# Changing a nanobody against a Methanosarcina maturase-domain protein

The target is a group II intron maturase-specific domain-containing protein from Methanosarcina.

Target sequence, possibly a single domain: MILSKEWINSDRVEAVLDVVGLEFNKEKTYVGNAVNGFEFVGFYFQEIIDENGLERNIKIIPTEGSIEKVIEIIESIVSAEKSNFDDKNKNRAYNSIIKNISKVLDPWVNYYKHTDYAAGLERIEQSVNKRIKEFT

Starting nanobody, numbered sequentially rather than by an antibody scheme: QVQLVESGGGLVQPGGSLRLSCAASRSIDKGYLMGWYRQAPGKERESVASHYLYGYLLYADSVKGRFTISRDNAKNTVYLQMNSLKPEDTAVYYCTTFNTRTGERSWGQGTQVTVSS

The two are predicted to dock like this:
């Protein structure tokens, strides 16, 4: 999908697309309809008006599907690692789980680093914290 | 219960390659997580490669870039392609499954991999 250069904050859109190796088509530009919101390559784009009502901006966040997928992967890591160790290995299983969760989360954060991802990350971290408390 | 049978282990020179196979006794689908672990003499068993939900792959840092896990659900088989082998890779390699629907884990009996000149 090609986004219009006419959007306010097109530099933010370009920064997000650079993470995934995409760029504007210099010979063709298509205007995306961001008023109602749309998804593209795991990002949700929606036009907003700033708090003063004077400027058009674009909200860019992770999709709900991306957040849910990561949560499901993390839950499966915890469940699989718990079945892999007994009570004698509890601390080692805990450390393995934390390490594997980081290997999932670090790329996710890097993918979304130029977006408003804080709320999505908070949801993921709440799920992680809940599962980790089950070890203590 | 899933029964797992590993094959493809053996003796190989440093820098060589091996491909391990793990045949499952019943159909494996997207709800099964698959993995390879290894245990060297005097060391604790460690994860080598894991195939999680949505095709998400995790590798131990020591094998990243050299080993590749893959699965063929039609053949009920998971593979570990091991390239650029080092003496440190010498271990018994175990295939394992985890059924995300039942919580059941199964292990193979292991296959020996020895990297030595």
């Amino acid at each position: 999908m090609i986004l219009s250069k006419e959007w306010i904050n097109s530099d933010r859109v370009e920064a997000v697309l650079d993470v995934v190796g995409l760029e504007f088509n210099k010979e063709k530009t298509y205007v995306g309809n961001a008023v109602n919101g749309f998804e593209f390559v795991g990002f949700y784009f929606q036009e907003i008006i700033d708090e003063n009502g004077l400027e058009r901006n674009i909200k860019i966040i992770p999709t709900e599907g991306s957040i849910e997928k990561v949560i499901e992967i993390i839950e499966s890591i915890v469940s699989a690692e718990k079945s892999n160790f007994d009570d004698k290995n509890k601390n080692r299983a805990y450390n393995s789980i934390i390490k594997n969760i980081s290997k999932v989360l670090d790329p996710w954060v890097n993918y979304y680093k130029h977006t408003d991802y804080a709320a999505g990350l908070e949801r993921i971290e709440q799920s992680v914290n809940k599962r980790i408390k089950e070890f203590t | 219960q899933v029964q797992l049978v590993e094959s493809g282990g053996g003796l190989v020179q440093p820098g060589g390659s091996l491909r391990l196979s793990c045949a499952a006794s019943r159909s494996i689908d997207k709800g099964y997580l698959m993995g390879w672990y290894r245990q060297a003499p005097g060391k604790e068993r460690e994860s080598v490669a894991s195939h999680y939900l949505y095709g998400y792959l995790l590798y131990a840092d020591s094998v990243k870039g050299r080993f590749t896990i893959s699965r063929d659900n039609a053949k009920n088989t998971v593979y570990l392609q091991m390239n650029s082998l080092k003496p440190e890779d010498t271990a018994v390699y175990y295939c394992t499954t985890f059924n995300t629907r039942t919580g059941e884990r199964s292990w193979g009996q292991g296959t020996q991999v020895t990297v030595s000149s």

Every structure and outcome here is a computed prediction, and none comes from measurement.

## Mutant 1

In the starting nanobody, Leu33 in CDR1 touches target Ser76. In CDR2, Tyr54 lies against target Lys69, Glu72 and Ile73 and hydrogen-bonds to Glu72, while the Tyr59 backbone bonds to target Lys103. What do Leu33→Ile, Tyr54→Asp and Tyr59→Asp do?

Prediction: The mutant scores far below the start, which remains the parent sequence. No reliable binding position emerges, so its contacts are unknown. One plausible cost is repulsion between Asp54 and target Glu72.

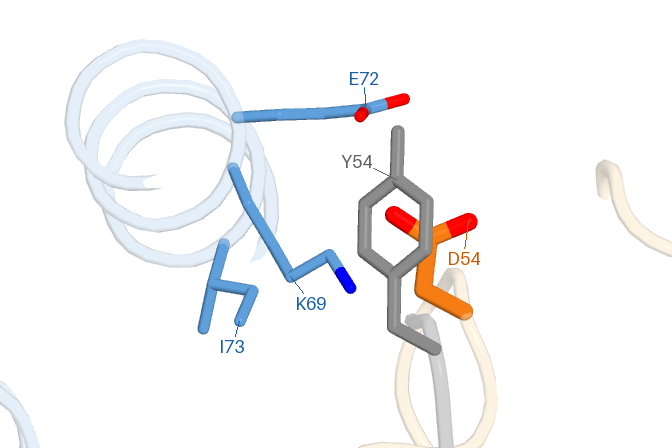
Tyr54→Asp, with the old side chain gray, the new one orange, and target Lys69, Glu72 and Ile73 blue. Only one of the repeated predictions is pictured each time, with dashes for its possible hydrogen bonds; some don't hold up in repeat predictions, and the text doesn't count them.

## Mutant 2

In the binder's CDR3, Phe98 covers target Ser79, Ala80 and Ser83. Binder Arg105 touches target Ser83 and Asn84 and hydrogen-bonds to Ser83 and the Ala80 backbone. What follows from Phe98→Leu and Arg105→Tyr, together with Tyr54→Ser?

Prediction: Predicted binding is much weaker, and the complex is poorly defined. Two contacting rings and arginine's hydrogen-bonding group disappear together, and any of these losses could contribute.

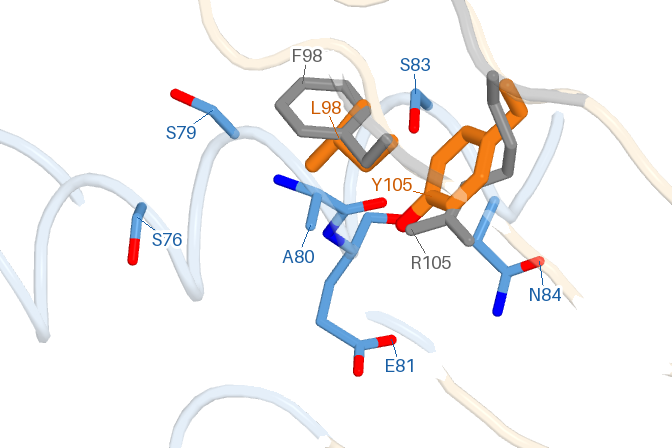
Arg105→Tyr and Phe98→Leu overlaid on the parent's pose, near target Ser76, Ser79, Ala80, Glu81, Ser83 and Asn84.

## Mutant 3

In CDR2, Leu53 touches target Glu72 and Ser76, while Tyr56 rests on target Ile73 and Val104 and hydrogen-bonds to the Lys103 backbone. How does the binder fare with Leu53→Lys, Tyr54→Gly and Tyr56→Arg?

Prediction: The combination is predicted to be strongly deleterious. The binder cannot be placed reliably, but charged side chains and a glycine probably make a poor cover for the target's nonpolar Ile73 and Val104.

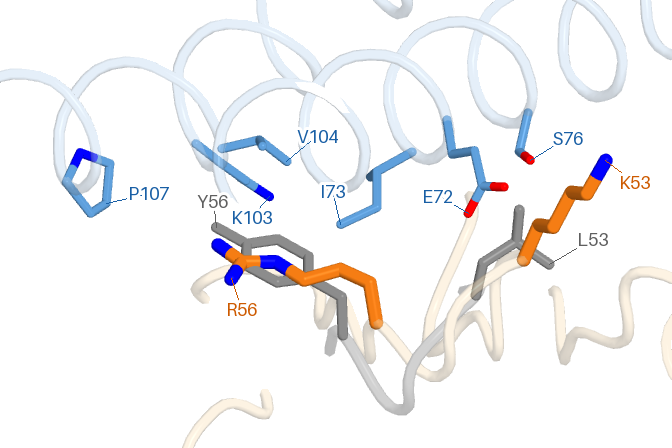
Tyr56→Arg and Leu53→Lys with target Glu72, Ile73, Ser76, Lys103, Val104 and Pro107.

## Mutant 4

Binder Tyr54 and Tyr56 both touch target Ile73, and Phe98 sits by target Ala80. What about Tyr54→His, Tyr56→Leu and Phe98→Trp?

Prediction: This is a far poorer predicted binder, with no dependable contacts. Leucine cannot supply the tyrosine's hydroxyl, and tryptophan may be too bulky, though the three effects cannot be separated.

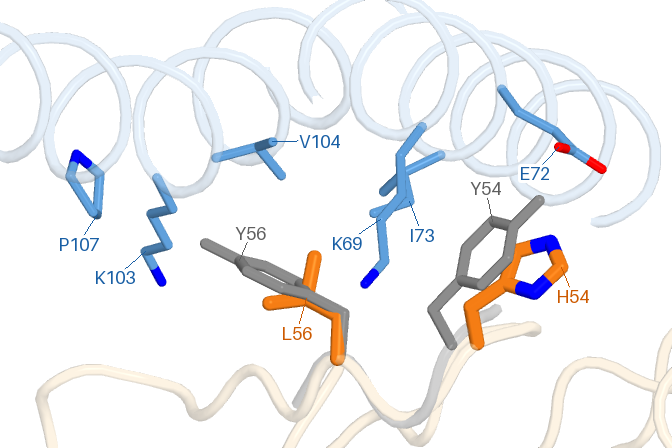
Tyr54→His and Tyr56→Leu overlaid on the parent's pose, near target Lys69, Glu72, Ile73, Lys103 and Val104.

## Mutant 5

Binder Leu53 and Phe98 lie along the target's Glu72 to Ser83 stretch, and the Tyr59 backbone meets target Lys103. What is the effect of Leu53→Ile, Tyr59→His and Phe98→Ile?

Prediction: The mutant scores far below the parent sequence, and its placement is uncertain. Both isoleucines preserve nonpolar character, so their branched shape may matter, although His59 could also be responsible.

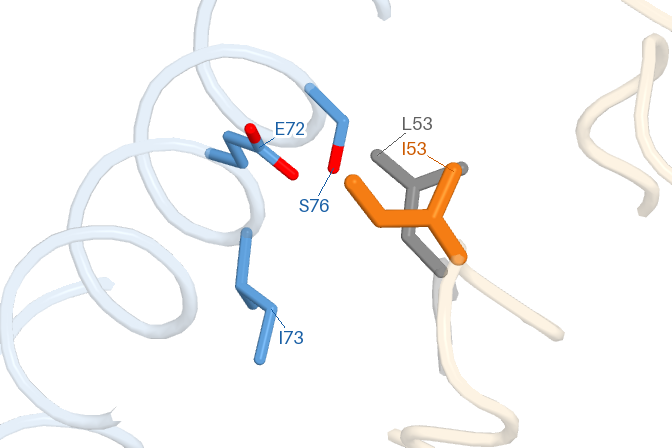
Leu53→Ile beside target Glu72, Ile73 and Ser76.

## Mutant 6

Binder Phe98 and Arg105 both contact target Ala80 and Ser83. What happens with Phe98→Leu and Arg105→Gln?

Prediction: Predicted binding is again much weaker, with no trustworthy arrangement of the chains. CDR2 is unchanged, which suggests that this CDR3 pair matters in itself. Glutamine may be too short to reproduce arginine's hydrogen bonds.

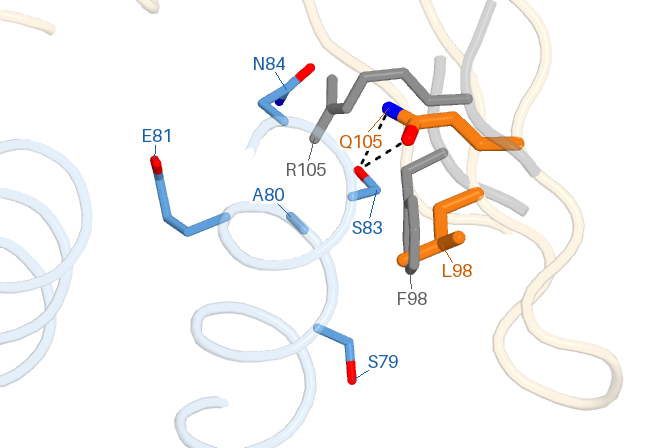
Arg105→Gln and Phe98→Leu with target Ser79, Ala80, Glu81, Ser83 and Asn84.

## Mutant 7

What if the binder's Phe98→Leu, replacing the ring over target Ser79, Ala80 and Ser83, is paired with Leu33→Ile at the contact with target Ser76?

Prediction: The pair is predicted to be deleterious, though less severely. Ile33 still touches target Ser76, now joined by binder Tyr52. Leu98 keeps target Ser79 and Ala80 but loses Ser83, and Arg105 loses target Asn84. Leucine probably spans less of this helix than a ring does.

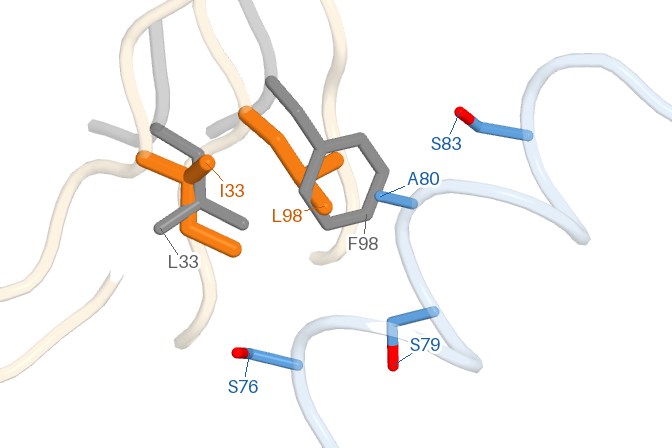
Phe98→Leu and Leu33→Ile with target Ser76, Ser79, Ala80 and Ser83.

## Mutant 8

In CDR2, Leu58 leans on target Asn100 and Lys103, and Tyr54 on target Lys69, Glu72 and Ile73. How do Tyr54→Ser and Leu58→Thr affect the binder?

Prediction: It becomes a much poorer predicted binder, with no settled position on the target. Both replacements are small and polar, and they probably leave these surfaces poorly covered.

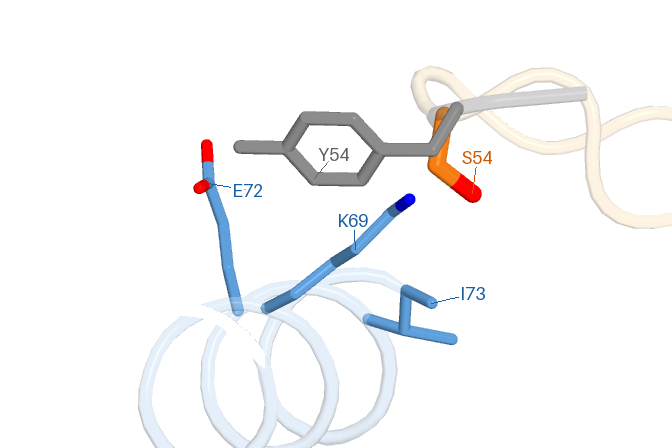
Tyr54→Ser overlaid on the parent's pose, beside target Lys69, Glu72 and Ile73.

## Mutant 9

Binder Tyr32 in CDR1 has no lasting target contact, whereas Tyr54 bonds to target Glu72 and Phe98 covers target Ser79, Ala80 and Ser83. What comes of Tyr32→His, Tyr54→His and Phe98→Tyr?

Prediction: The mutant scores above the parent sequence and replaces it, carrying all three changes forward. His54 and Tyr98 retain their predecessors' contacts, including the hydrogen bond to target Glu72, while His32 stays off the interface. Binder Tyr52 gains target Ser76. Polar rings appear to fit at 54 and 98, but such similar contacts do not clearly explain the gain.

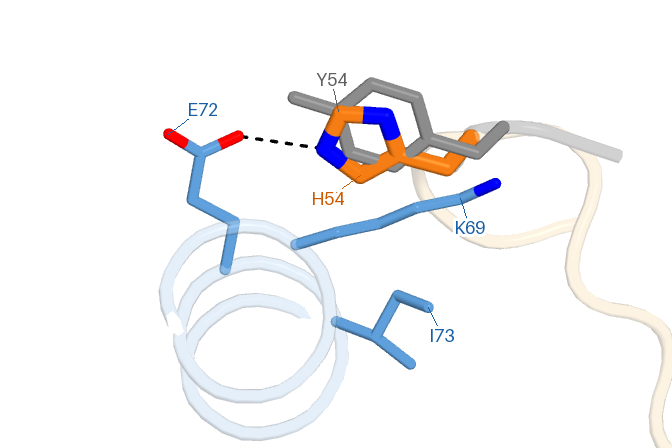
Tyr54→His beside target Lys69, Glu72 and Ile73.

## Mutant 10

In CDR2, Tyr52 now touches target Ser76 and Ile77, Leu53 meets target Glu72 and Ser76, and Leu58 meets target Asn100 and Lys103. What do Tyr52→His, Leu53→Phe and Leu58→Phe bring?

Prediction: Together they are predicted to be strongly deleterious, leaving the contacts unresolved. The phenylalanines may crowd the interface, and histidine may cover target Ile77 less well than tyrosine.

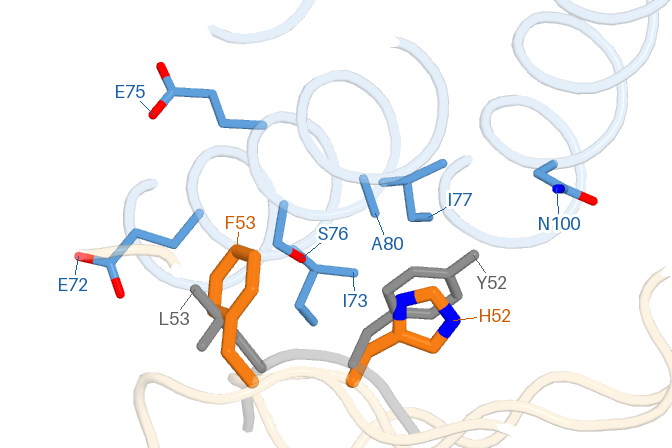
Leu53→Phe and Tyr52→His overlaid on the parent's pose, near target Glu72, Ile73, Ser76, Ile77 and Asn100.

## Mutant 11

In CDR1, Leu33 touches target Ser76, while its neighbor Met34 makes no consistent target contact. What is the result of Leu33→Val and Met34→Val?

Prediction: Predicted binding is stronger, and both valines enter the parent sequence. Val33 touches target Ala80 instead of Ser76. Binder Tyr52 gains a hydrogen bond to target Glu81, and Leu53 loses target Glu72. The smaller side chains may let the loops settle differently, but neither can be credited alone.

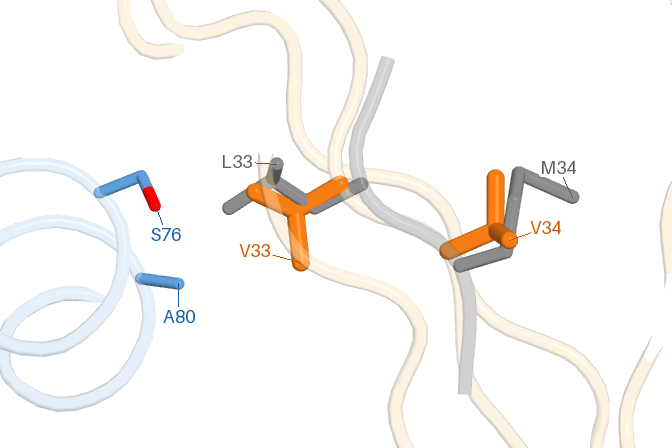
Leu33→Val and Met34→Val with target Ser76 and Ala80.

## Mutant 12

Binder Leu57 in CDR2 has no regular target partner, Leu58 touches target Asn100 and Lys103, and Tyr98 covers target Ser79, Ala80 and Ser83. How do Leu57→Pro, Leu58→Ile and Tyr98→His fare?

Prediction: The mutant is a better predicted binder and becomes the parent sequence. His98 keeps the ring's contacts and adds hydrogen bonds to target Ser83 and to both the side chain and backbone of Ser79. Ile58 retains leucine's partners, and Pro57 stays out of contact.

Elsewhere, binder Val33 reaches target Ser76, the backbones of Leu53 and Tyr59 bond to target Ser76 and Lys103 respectively, and Tyr52 loses its bond to target Glu81. A compact polar ring plausibly suits the serines, and proline may steady CDR2, but their contributions are not isolated.

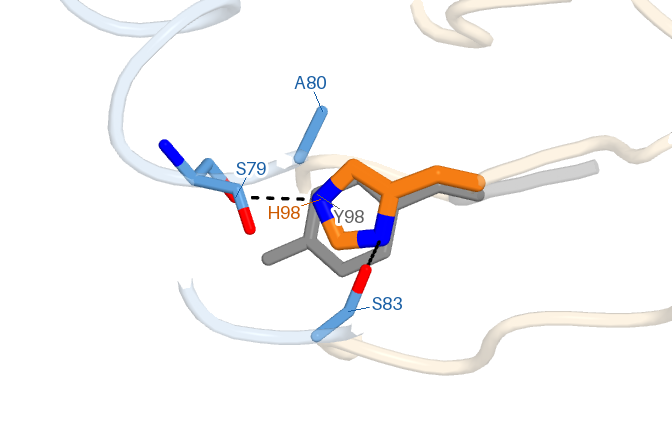
Tyr98→His beside target Ser79, Ala80 and Ser83.

## Mutant 13

Binder Tyr56 spans target Ile73 and Val104 and bonds to the Lys103 backbone, while Thr100 in CDR3 touches target Ser76. What happens with Tyr56→Thr and Thr100→Ile?

Prediction: The mutant scores far below the parent sequence and has no convincing bound arrangement. Threonine is probably too short to replace Tyr56, and Ile100 removes a hydroxyl beside a polar target residue.

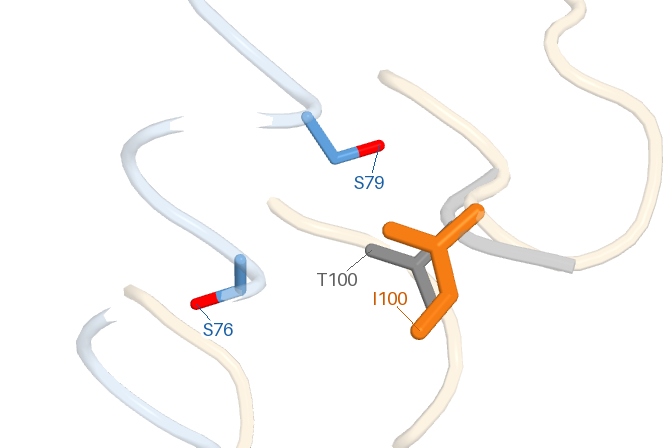
Thr100→Ile overlaid on the parent's pose, beside target Ser76 and Ser79.

## Mutant 14

Binder Tyr52 covers target Ser76 and Ile77, the Tyr59 backbone bonds to target Lys103, and Arg105 engages target Ala80, Ser83 and Asn84. What about Tyr52→Ala, Tyr59→Phe and Arg105→Asn?

Prediction: Predicted binding is far weaker, and no new contacts can be assigned. Shortening residues 52 and 105 seems the likelier cause, since phenylalanine retains the backbone that position 59 uses.

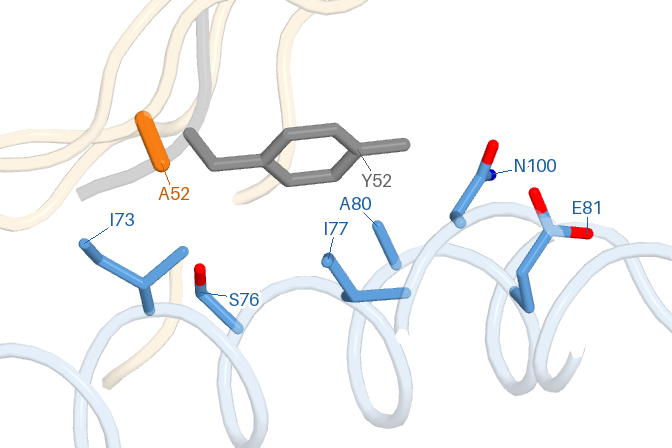
Tyr52→Ala overlaid on the parent's pose, near target Ile73, Ser76, Ile77, Ala80, Glu81 and Asn100.

## Mutant 15

Binder His32 lacks a steady target partner, Ile58 touches target Asn100 and Lys103, and His98 bonds to target Ser79 and Ser83. What if His32→Tyr, Ile58→Leu and His98→Phe restore their starting residues?

Prediction: The reversal is predicted to be strongly deleterious, and the binding position becomes uncertain. Phenylalanine cannot make histidine's hydrogen bonds, which may contribute. Yet all three residues belong to the starting design, so their effect probably depends on the surrounding changes.

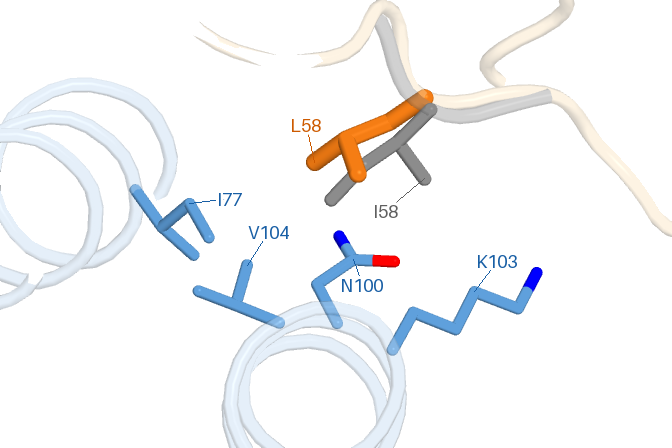
Ile58→Leu overlaid on the parent's pose, near target Ile77, Asn100, Lys103 and Val104.

## Mutant 16

Binder Leu53 and Thr100 both touch target Ser76, Leu53 also through a backbone hydrogen bond, and the Tyr59 backbone meets target Lys103. What follows from Leu53→Phe, Tyr59→Phe and Thr100→Asn?

Prediction: The result is a much poorer predicted binder whose interface cannot be modelled reliably. A bulky ring at 53, also present in mutant 10, may disturb the fit around target Ser76, though it is never tested alone.

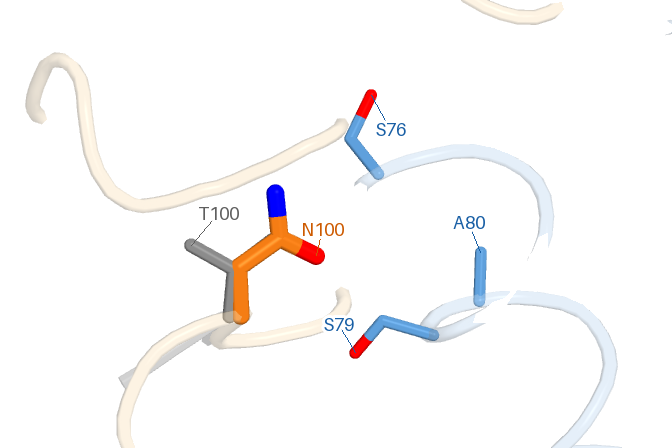
Thr100→Asn overlaid on the parent's pose, beside target Ser76, Ser79 and Ala80.

## What does this target want from a binder?

The best design is mutant 12, which scores far above the start and has a confidently predicted interface. It carries Tyr32→His, Leu33→Val, Met34→Val, Tyr54→His, Leu57→Pro, Leu58→Ile and Phe98→His.

Final sequence: QVQLVESGGGLVQPGGSLRLSCAASRSIDKGHVVGWYRQAPGKERESVASHYLHGYPIYADSVKGRFTISRDNAKNTVYLQMNSLKPEDTAVYYCTTHNTRTGERSWGQGTQVTVSS

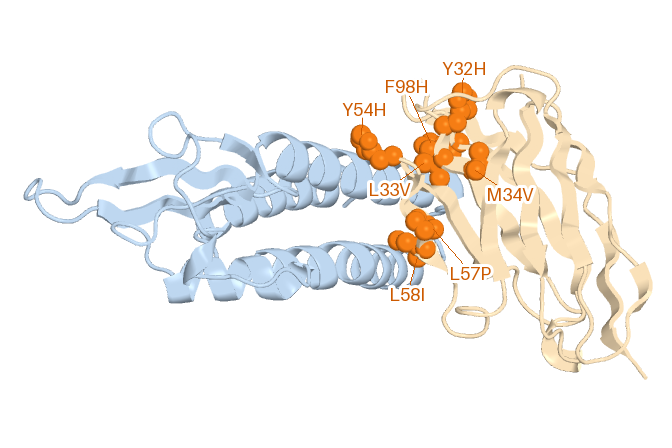
The final complex, with the target pale blue, the binder pale orange and side chains that differ from the start as orange spheres.

Along the target's helical surface from Lys69 to Asn84, the predictions favor rings that can also hydrogen-bond: binder His54 at target Glu72, Tyr52 over target Ser76 and Ile77, and His98 at target Ser79 and Ser83. Binder Val33, Leu53 and Thr100 fit around target Ser76, and the long Arg105 reaches target Ala80, Ser83 and Asn84.

On the adjoining surface, they favor binder Tyr56 bridging target Ile73 and Val104, and an aliphatic residue at 58 against target Asn100 and Lys103. The Tyr59 backbone also bonds to that lysine. In the framework, where these contacts are never varied, Glu44 forms a salt bridge with target Arg92, Asp61 pairs with target Lys99 and Lys103, and Tyr37 hydrogen-bonds to target Asn84.

The predictions disfavor combinations that remove the rings at binder positions 52, 54, 56 or 98, replace Arg105, or put phenylalanine at 53. Every mutant carries several changes, so each preference at a single position remains an inference.